The target was a bacterial YchF C-terminal domain-containing protein.

Target sequence: MKISDTALNQIIQTGYQLLGLKTFFTSGEKETRAWSAKKEFNAGQCSGIIHTDIERGFIRAETVSYNDYISHNGEQGSKDNGVWRQEGKDYIVNEGDVIYFRFNV

Starting binder sequence: SITKQDIREAVEFLAENVDKMPPEEIFIAAAGLAAFGAENLDLSKKEKRELARRLLKLLEKGKKKITSAEERKVFFEARKIVEEYLN

The predicted pose of the binder on its target:
């Protein structure tokens, strides 16, 4: 007998919850990428997971929720429908947020 | 619904793939197996000890792959979870 994908996913989600982790995504020129962060992390801290330069030069986090991203067919649809947000350094990143970090080098 | 057989198969899957897995994935899965098994299945004392032994061994293999302070913190938290739920 083999473990189902559903059972494995439930086990992994239980582990995520117990370890206090969340997932956010970054939107870049080439690809969207997933990142793990502690649930209490704000946008500044999440940017530092990607690179210390992004955290140091932080200007804003352009953010959309996962549900809005899917509902509006991605970045352009989200912008067109007014759900693409500008968030500051202290914004507590939500599970599944899609973020484009703006920063100074 | 997740069964005891599902838990055994998940542990075997992790053991077969641990060398190819990022360390945080190992730690997350071990913590989830320990907590889900202890809280949702009626594991005997013997079953808990064997599950703990296998999960701790996997955690140690993942520990060798740690490259950051954050990964190290997740390791210690996952080990504590395994010990607390299956002790």
């Amino acid at each position: 007998m083999k473990i189902s994908d559903t059972a494995l996913n439930q086990i992994i989600q239980t582990g995520y919850q117990l370890l206090g982790l969340k997932t956010f995504f970054t939107s870049g020129e080439k690809e969207t990428r997933a990142w793990s962060a502690k649930k209490e992390f704000n946008a500044g801290q999440c940017s530092g997971i990607i690179h210390t330069d992004i955290e140091r030069g932080f200007i804003r986090a352009e953010t959309v929720s996962y549900n809005d991203y899917i509902s509006h067919n991605g970045e352009q649809g989200s912008k067109d429908n007014g759900v693409w947000r500008q968030e500051g350094k202290d914004y507590i990143v939500n599970e599944g947020d899609v973020i484009y970090f703006r920063f100074n080098v | 619904s997740i069964t005891k057989q599902d838990i055994r198969e998940a542990v075997e899957f992790l053991a077969e793939n641990v060398d190819k897995m990022p360390p945080e994935e190992i730690f997350i899965a071990a913590a989830g197996l320990a907590a889900f098994g202890a809280e949702n299945l009626d594991l005997s004392k013997k079953e808990k000890r064997e599950l703990a032994r296998r999960l701790l061994k996997l955690l140690e293999k993942g520990k060798k792959k740690i490259t950051s302070a954050e990964e190290r913190k997740v390791f210690f938290e996952a080990r504590k979870i395994v010990e607390e739920y299956l002790n």

All complex structures and effects on binding were computed, not measured.

## Mutant 1: R53K and A78M

According to the prediction, the R53K/A78M mutant bound the target worse than the parent sequence, here the starting binder. Binder R53 in helix 3 had no stable target contact, while A78 in helix 4 grazed target L19. The mutant could not be placed reliably on the target. Methionine may have crowded L19, but neither change was tested alone, and both were dropped.

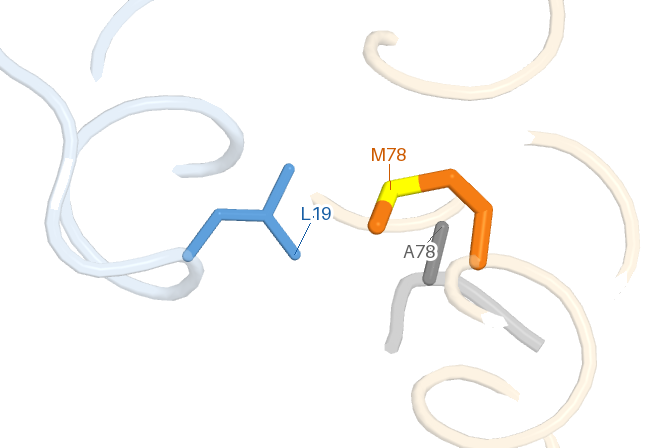
Binder change A78M beside target L19, with the old side chain in gray, the new one in orange and target residues in blue. The close-ups each come from a single predicted structure, whose polar contacts are dashed; a bond that most other predictions lack is treated as absent in the text.

## Mutant 2: E77R and I81R

The complex with the E77R/I81R mutant was predicted to be looser than the parent's. In binder helix 4, E77 had brushed target L19 and K38, and I81 had rested against target L18 and L19. No dependable binding mode emerged. Either a charge against those leucines or repulsion from K38 could have been responsible, and the parent sequence stayed.

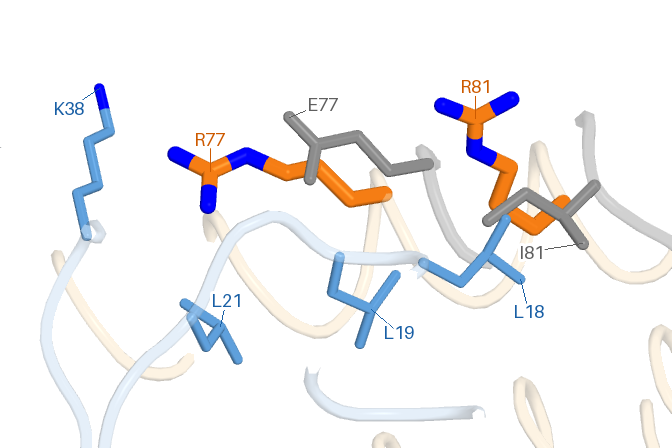
Binder changes E77R and I81R with target L18, L19, L21 and K38.

## Mutant 3: L56K

Introduced into the parent sequence, L56K produced essentially no shift in predicted binding and was not kept. Neither side chain at this helix 3 position made lasting contact with the target, which probably explained the tolerance. Elsewhere, binder F13 gained contact with target L8, without evident benefit.

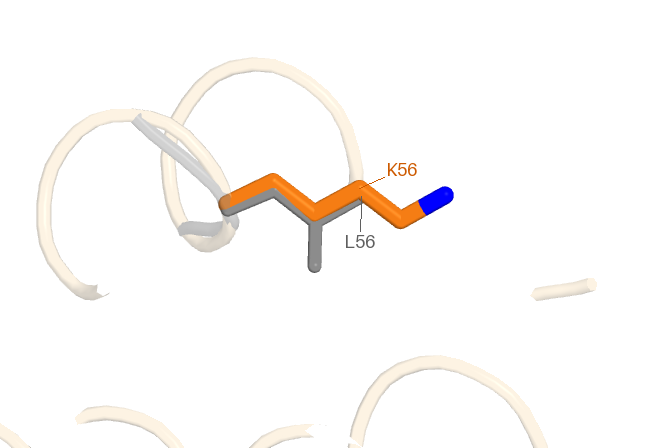
Binder change L56K, with the old binder overlaid on the new pose and no target residue near enough to draw.

## Mutant 4: I81L

The I81L mutant's modelled engagement with the target remained about steady. Leucine lay against target L18 and L19 as isoleucine had, suggesting that this patch accepted either shape of medium-sized hydrophobic side chain. The parent sequence retained I81.

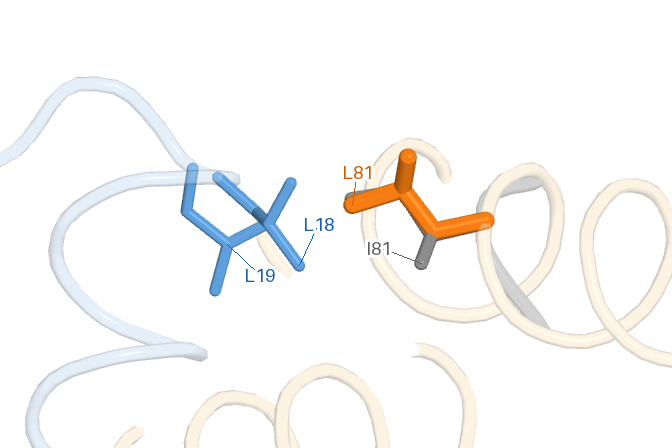
Binder change I81L with target L18 and L19.

## Mutant 5: I2L

The I2L mutant was predicted to bind about as well as the parent sequence. Binder I2, in the N-terminal loop, had contacted target A7 and Q10. Leucine kept both and reached target I11, but binder D6 lost its contact with target I3. The gain and loss may have cancelled, and the change was set aside.

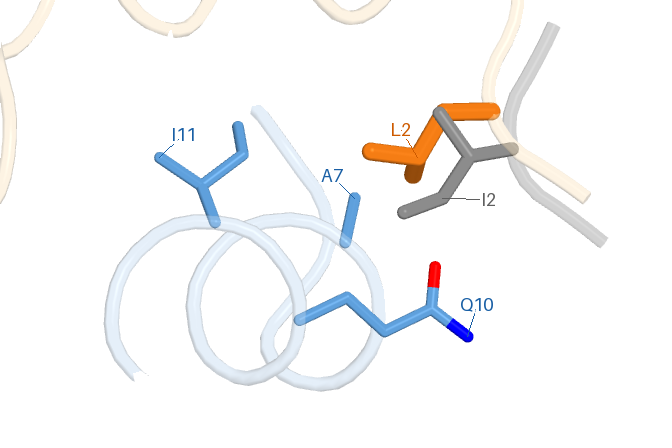
Binder change I2L with target A7, Q10 and I11.

## Mutant 6: I28T

With I28T, the computed complex held together less tightly than the parent's. Binder I28 in helix 2 had nestled among target I12, G15, Y16, L19 and L21, a largely nonpolar surface where glycine left room for a protruding side chain. The mutant had no convincing placement, probably because the smaller, polar threonine filled that hollow poorly. Isoleucine stayed.

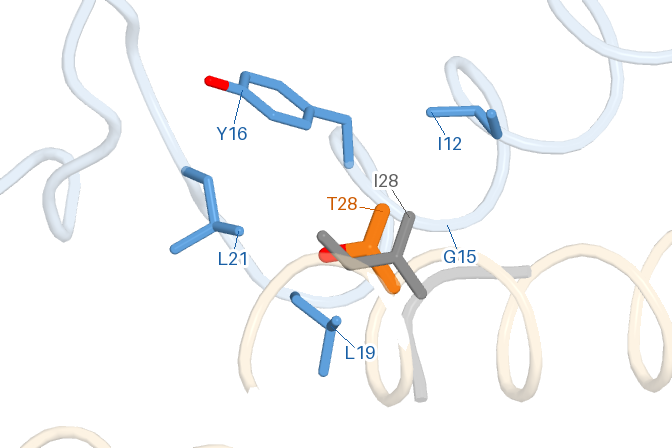
Binder change I28T with target I12, G15, Y16, L19 and L21.

## Mutant 7: K73W and A78L

Added to the parent sequence, K73W and A78L produced a loss in predicted binding. In binder helix 4, K73 had lacked a consistent partner, and A78 had only skimmed target L19. The mutant's position was too uncertain to assign new contacts, and both changes were discarded. This second setback with a larger residue at binder position 78 suggested limited room there, although the tryptophan could also have been responsible.

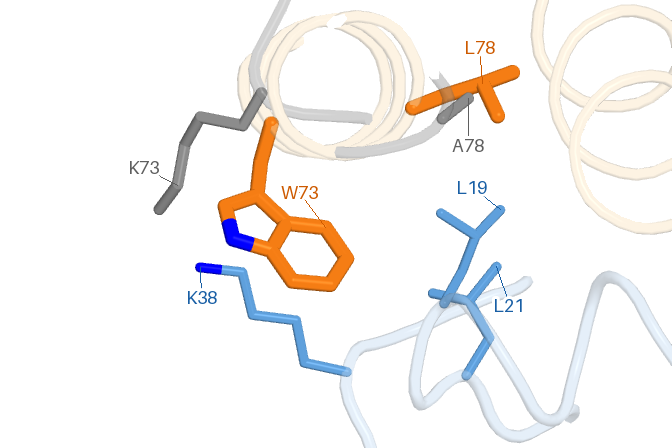
Binder changes K73W and A78L with target L19, L21 and K38.

## Mutant 8: E70F

The E70F mutant's predicted engagement with the target intensified. Binder E70 in helix 4 had made only glancing contact with target K38, whereas phenylalanine settled against L21, S36 and A37 on the target's strands. Binder F13 also gained contact with target L8. The aromatic ring probably covered this surface without the cost of stripping water from a charged group. This mutant became the parent sequence.

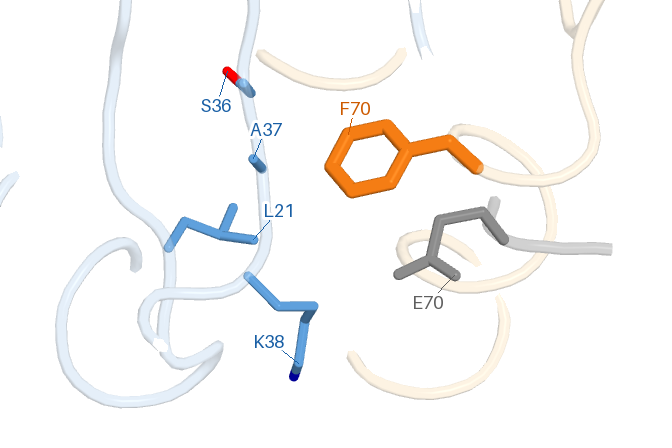
Binder change E70F with target L21, S36, A37 and K38.

## Mutant 9: E9L and E24V

In the prediction, the E9L/E24V mutant bound better than the parent sequence, and both changes were carried forward. Binder E9 in helix 1 had leaned on target K2 and hydrogen-bonded to the backbone of target I3, yet L9 found no stable partner in this model. In helix 2, binder E24 had grazed target S36, and V24 lightly touched both L21 and S36.

Elsewhere, binder D6, F70 and V74 gained packing against target A7, F41 and L19, respectively, while binder F13 lost target M1. The binder may have settled differently, but the local contacts did not explain the improvement, and neither change could be credited alone.

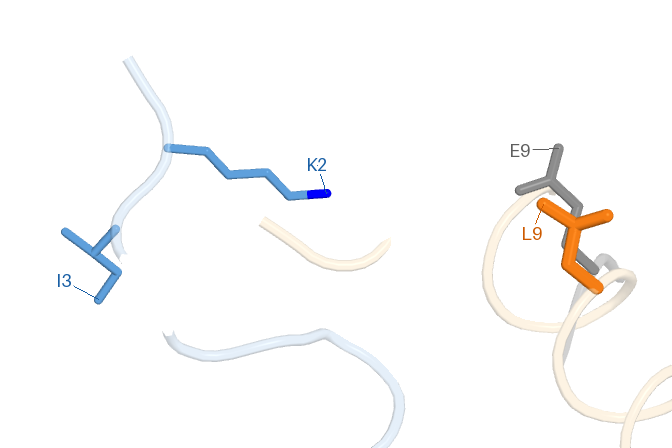
Binder change E9L with target K2 and I3.

## Mutant 10: F27M

The F27M complex was computed to be about as tight as the parent's. Both phenylalanine and methionine at this helix 2 position only just reached target L19, so the exchange probably had little packing to alter. It was not adopted.

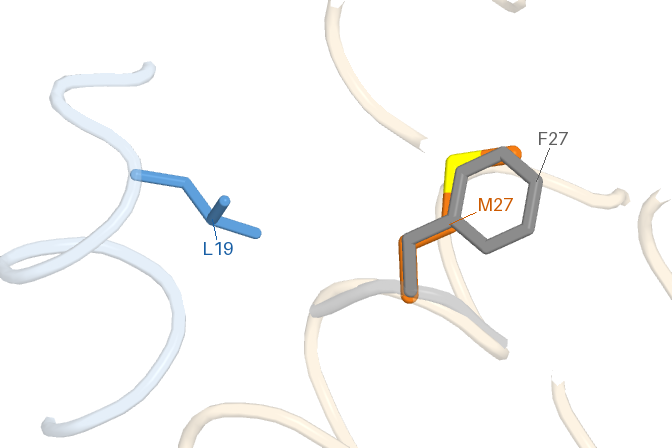
Binder change F27M with target L19.

## Mutant 11: F36T and L41P

Introduced together, F36T and L41P produced a gain in predicted binding, and both joined the parent sequence. Binder F36 in helix 2 had brushed target T14, and threonine made similarly light contact with target I11 and T14. Binder loop position 41 had no persistent target contact before or after, and binder A35 lost its packing against target L18. These contacts did not account for the gain. Less bulk at position 36 or a stiffer loop might have helped, but the two were not separated.

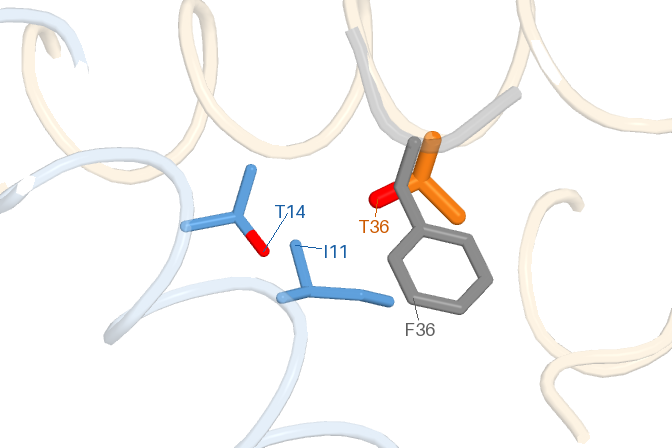
Binder change F36T with target I11 and T14.

## Mutant 12: V74Y and A78K

The V74Y/A78K mutant's modelled engagement faded sharply. In binder helix 4, V74 had fitted against target L19 and L21, with A78 at the edge of L19. No reliable arrangement was found for the mutant, which was dropped. The larger, more polar side chains may have disrupted a close hydrophobic fit. Every enlargement of binder A78 had accompanied a loss, though always alongside another change.

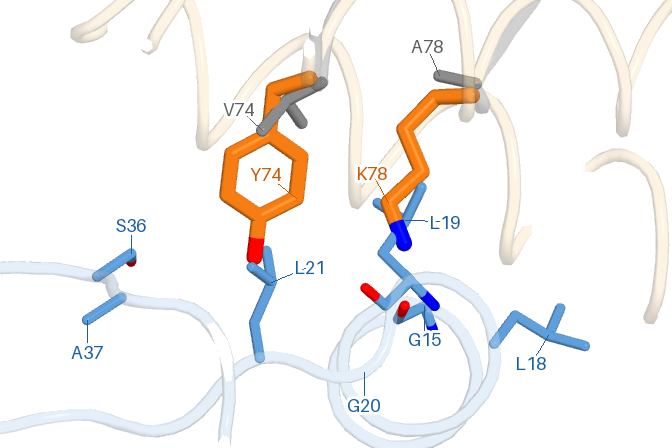
Binder changes V74Y and A78K, overlaid on the earlier design's pose, with target G15, L18, L19, G20, L21, S36 and A37.

## Mutant 13: F70E and E77L

The F70E/E77L mutant was predicted to bind far worse than the parent sequence and was rejected. Binder F70 had by then covered target S36, A37, F41 and I49, of which glutamate retained only F41. Binder E77 had formed a salt bridge with target K38, which leucine exchanged for contact with target L19. Binder K73 also came close to the like-charged target K38, and binder I81 lost target L19. Both poorer packing and less favorable charge pairing plausibly contributed.

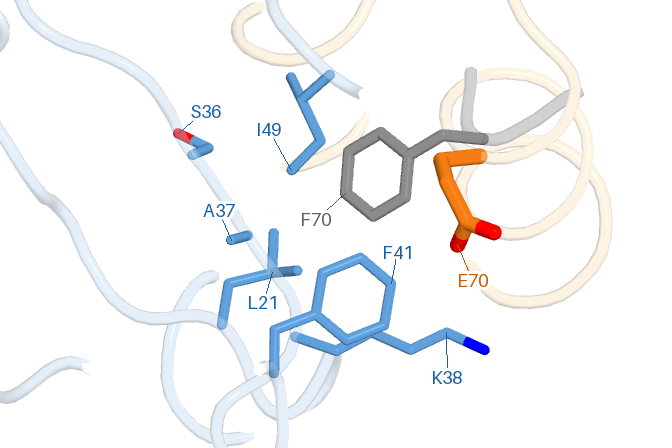
Binder change F70E with target L21, S36, A37, K38, F41 and I49.

## Mutant 14: I2V and F70E

The complex with the I2V/F70E mutant was predicted to be less tight than the parent's, and neither change was kept. Valine at binder position 2 preserved contact with target Q10 and traded A7 for I11. Binder E70 again held only target F41. The missing ring seemed the likelier cause, although this pair alone could not establish that.

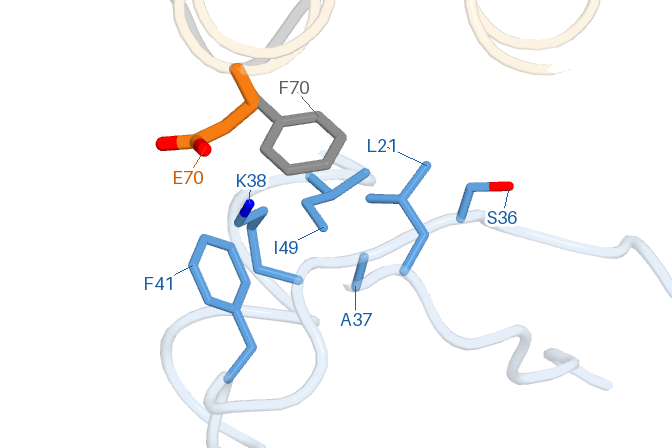
Binder change F70E near target L21, S36, A37, K38, F41 and I49.

## Mutant 15: F70E

Introduced alone, F70E produced a loss in predicted binding, so phenylalanine stayed. Glutamate kept target F41 but gave up S36, A37 and I49, supporting the value of the ring's broader packing. This change was enough to explain the decline of mutant 14. The steeper decline of mutant 13 implied an added cost from E77L, probably through the lost salt bridge.

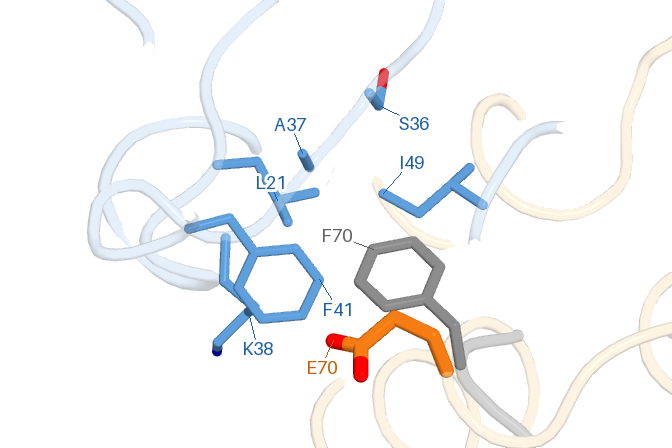
Binder change F70E shown with target L21, S36, A37, K38, F41 and I49.

## Mutant 16: Y85F

The Y85F mutant's computed engagement stayed roughly level. Either ring at this helix 4 position made only marginal contact with target L18, suggesting that the tyrosine hydroxyl contributed little. The parent sequence was unchanged.

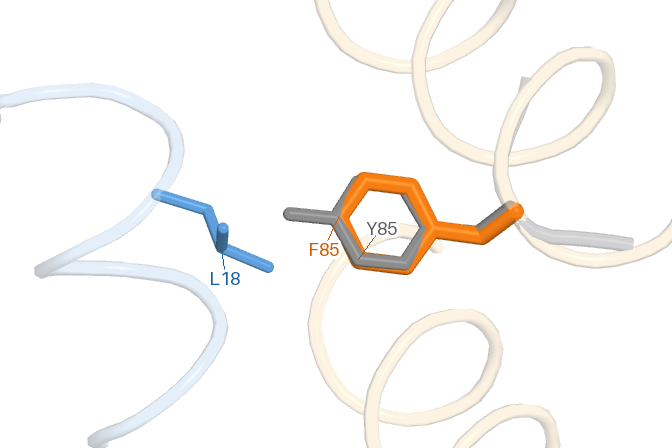
Binder change Y85F with target L18.

## What the predictions favored

The best design was mutant 11, which carried E9L, E24V, F36T, L41P and E70F. It had a confidently modelled interface and was predicted to bind far better than the starting binder.

Final binder sequence: SITKQDIRLAVEFLAENVDKMPPVEIFIAAAGLAATGAENPDLSKKEKRELARRLLKLLEKGKKKITSAFERKVFFEARKIVEEYLN

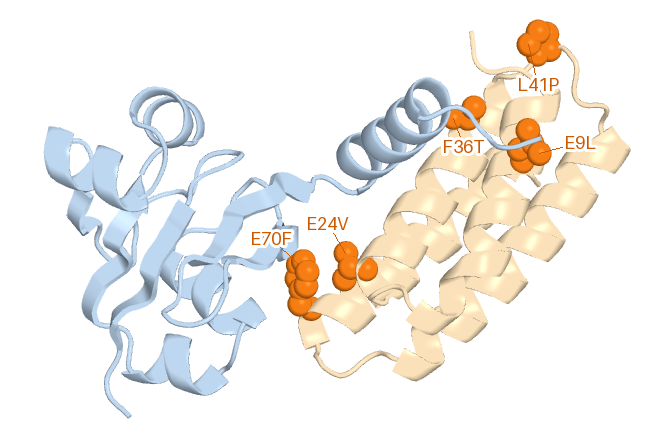
The final complex, with the target in pale blue, the binder in pale orange and side chains differing from the start as orange spheres.

The predictions favored a hydrophobic binder face around target L18, L19 and L21. Binder I28 filled the hollow by target G15, supported by A31, V74 and either isoleucine or leucine at position 81. Phenylalanine at binder position 70 extended the packing to target S36, A37, F41 and I49, while glutamate at 77 paired with target K38. Binder I2, Q5, D6, L9, F13 and L33 covered the target's N-terminal stretch, with L9 reaching target M1 and I3 in the final model.

The clearest changes to avoid were a smaller, polar residue at binder position 28 and glutamate at 70. On the less certain evidence of paired changes, the predictions also favored keeping 74 compact and nonpolar, 77 acidic, 78 small and 81 uncharged.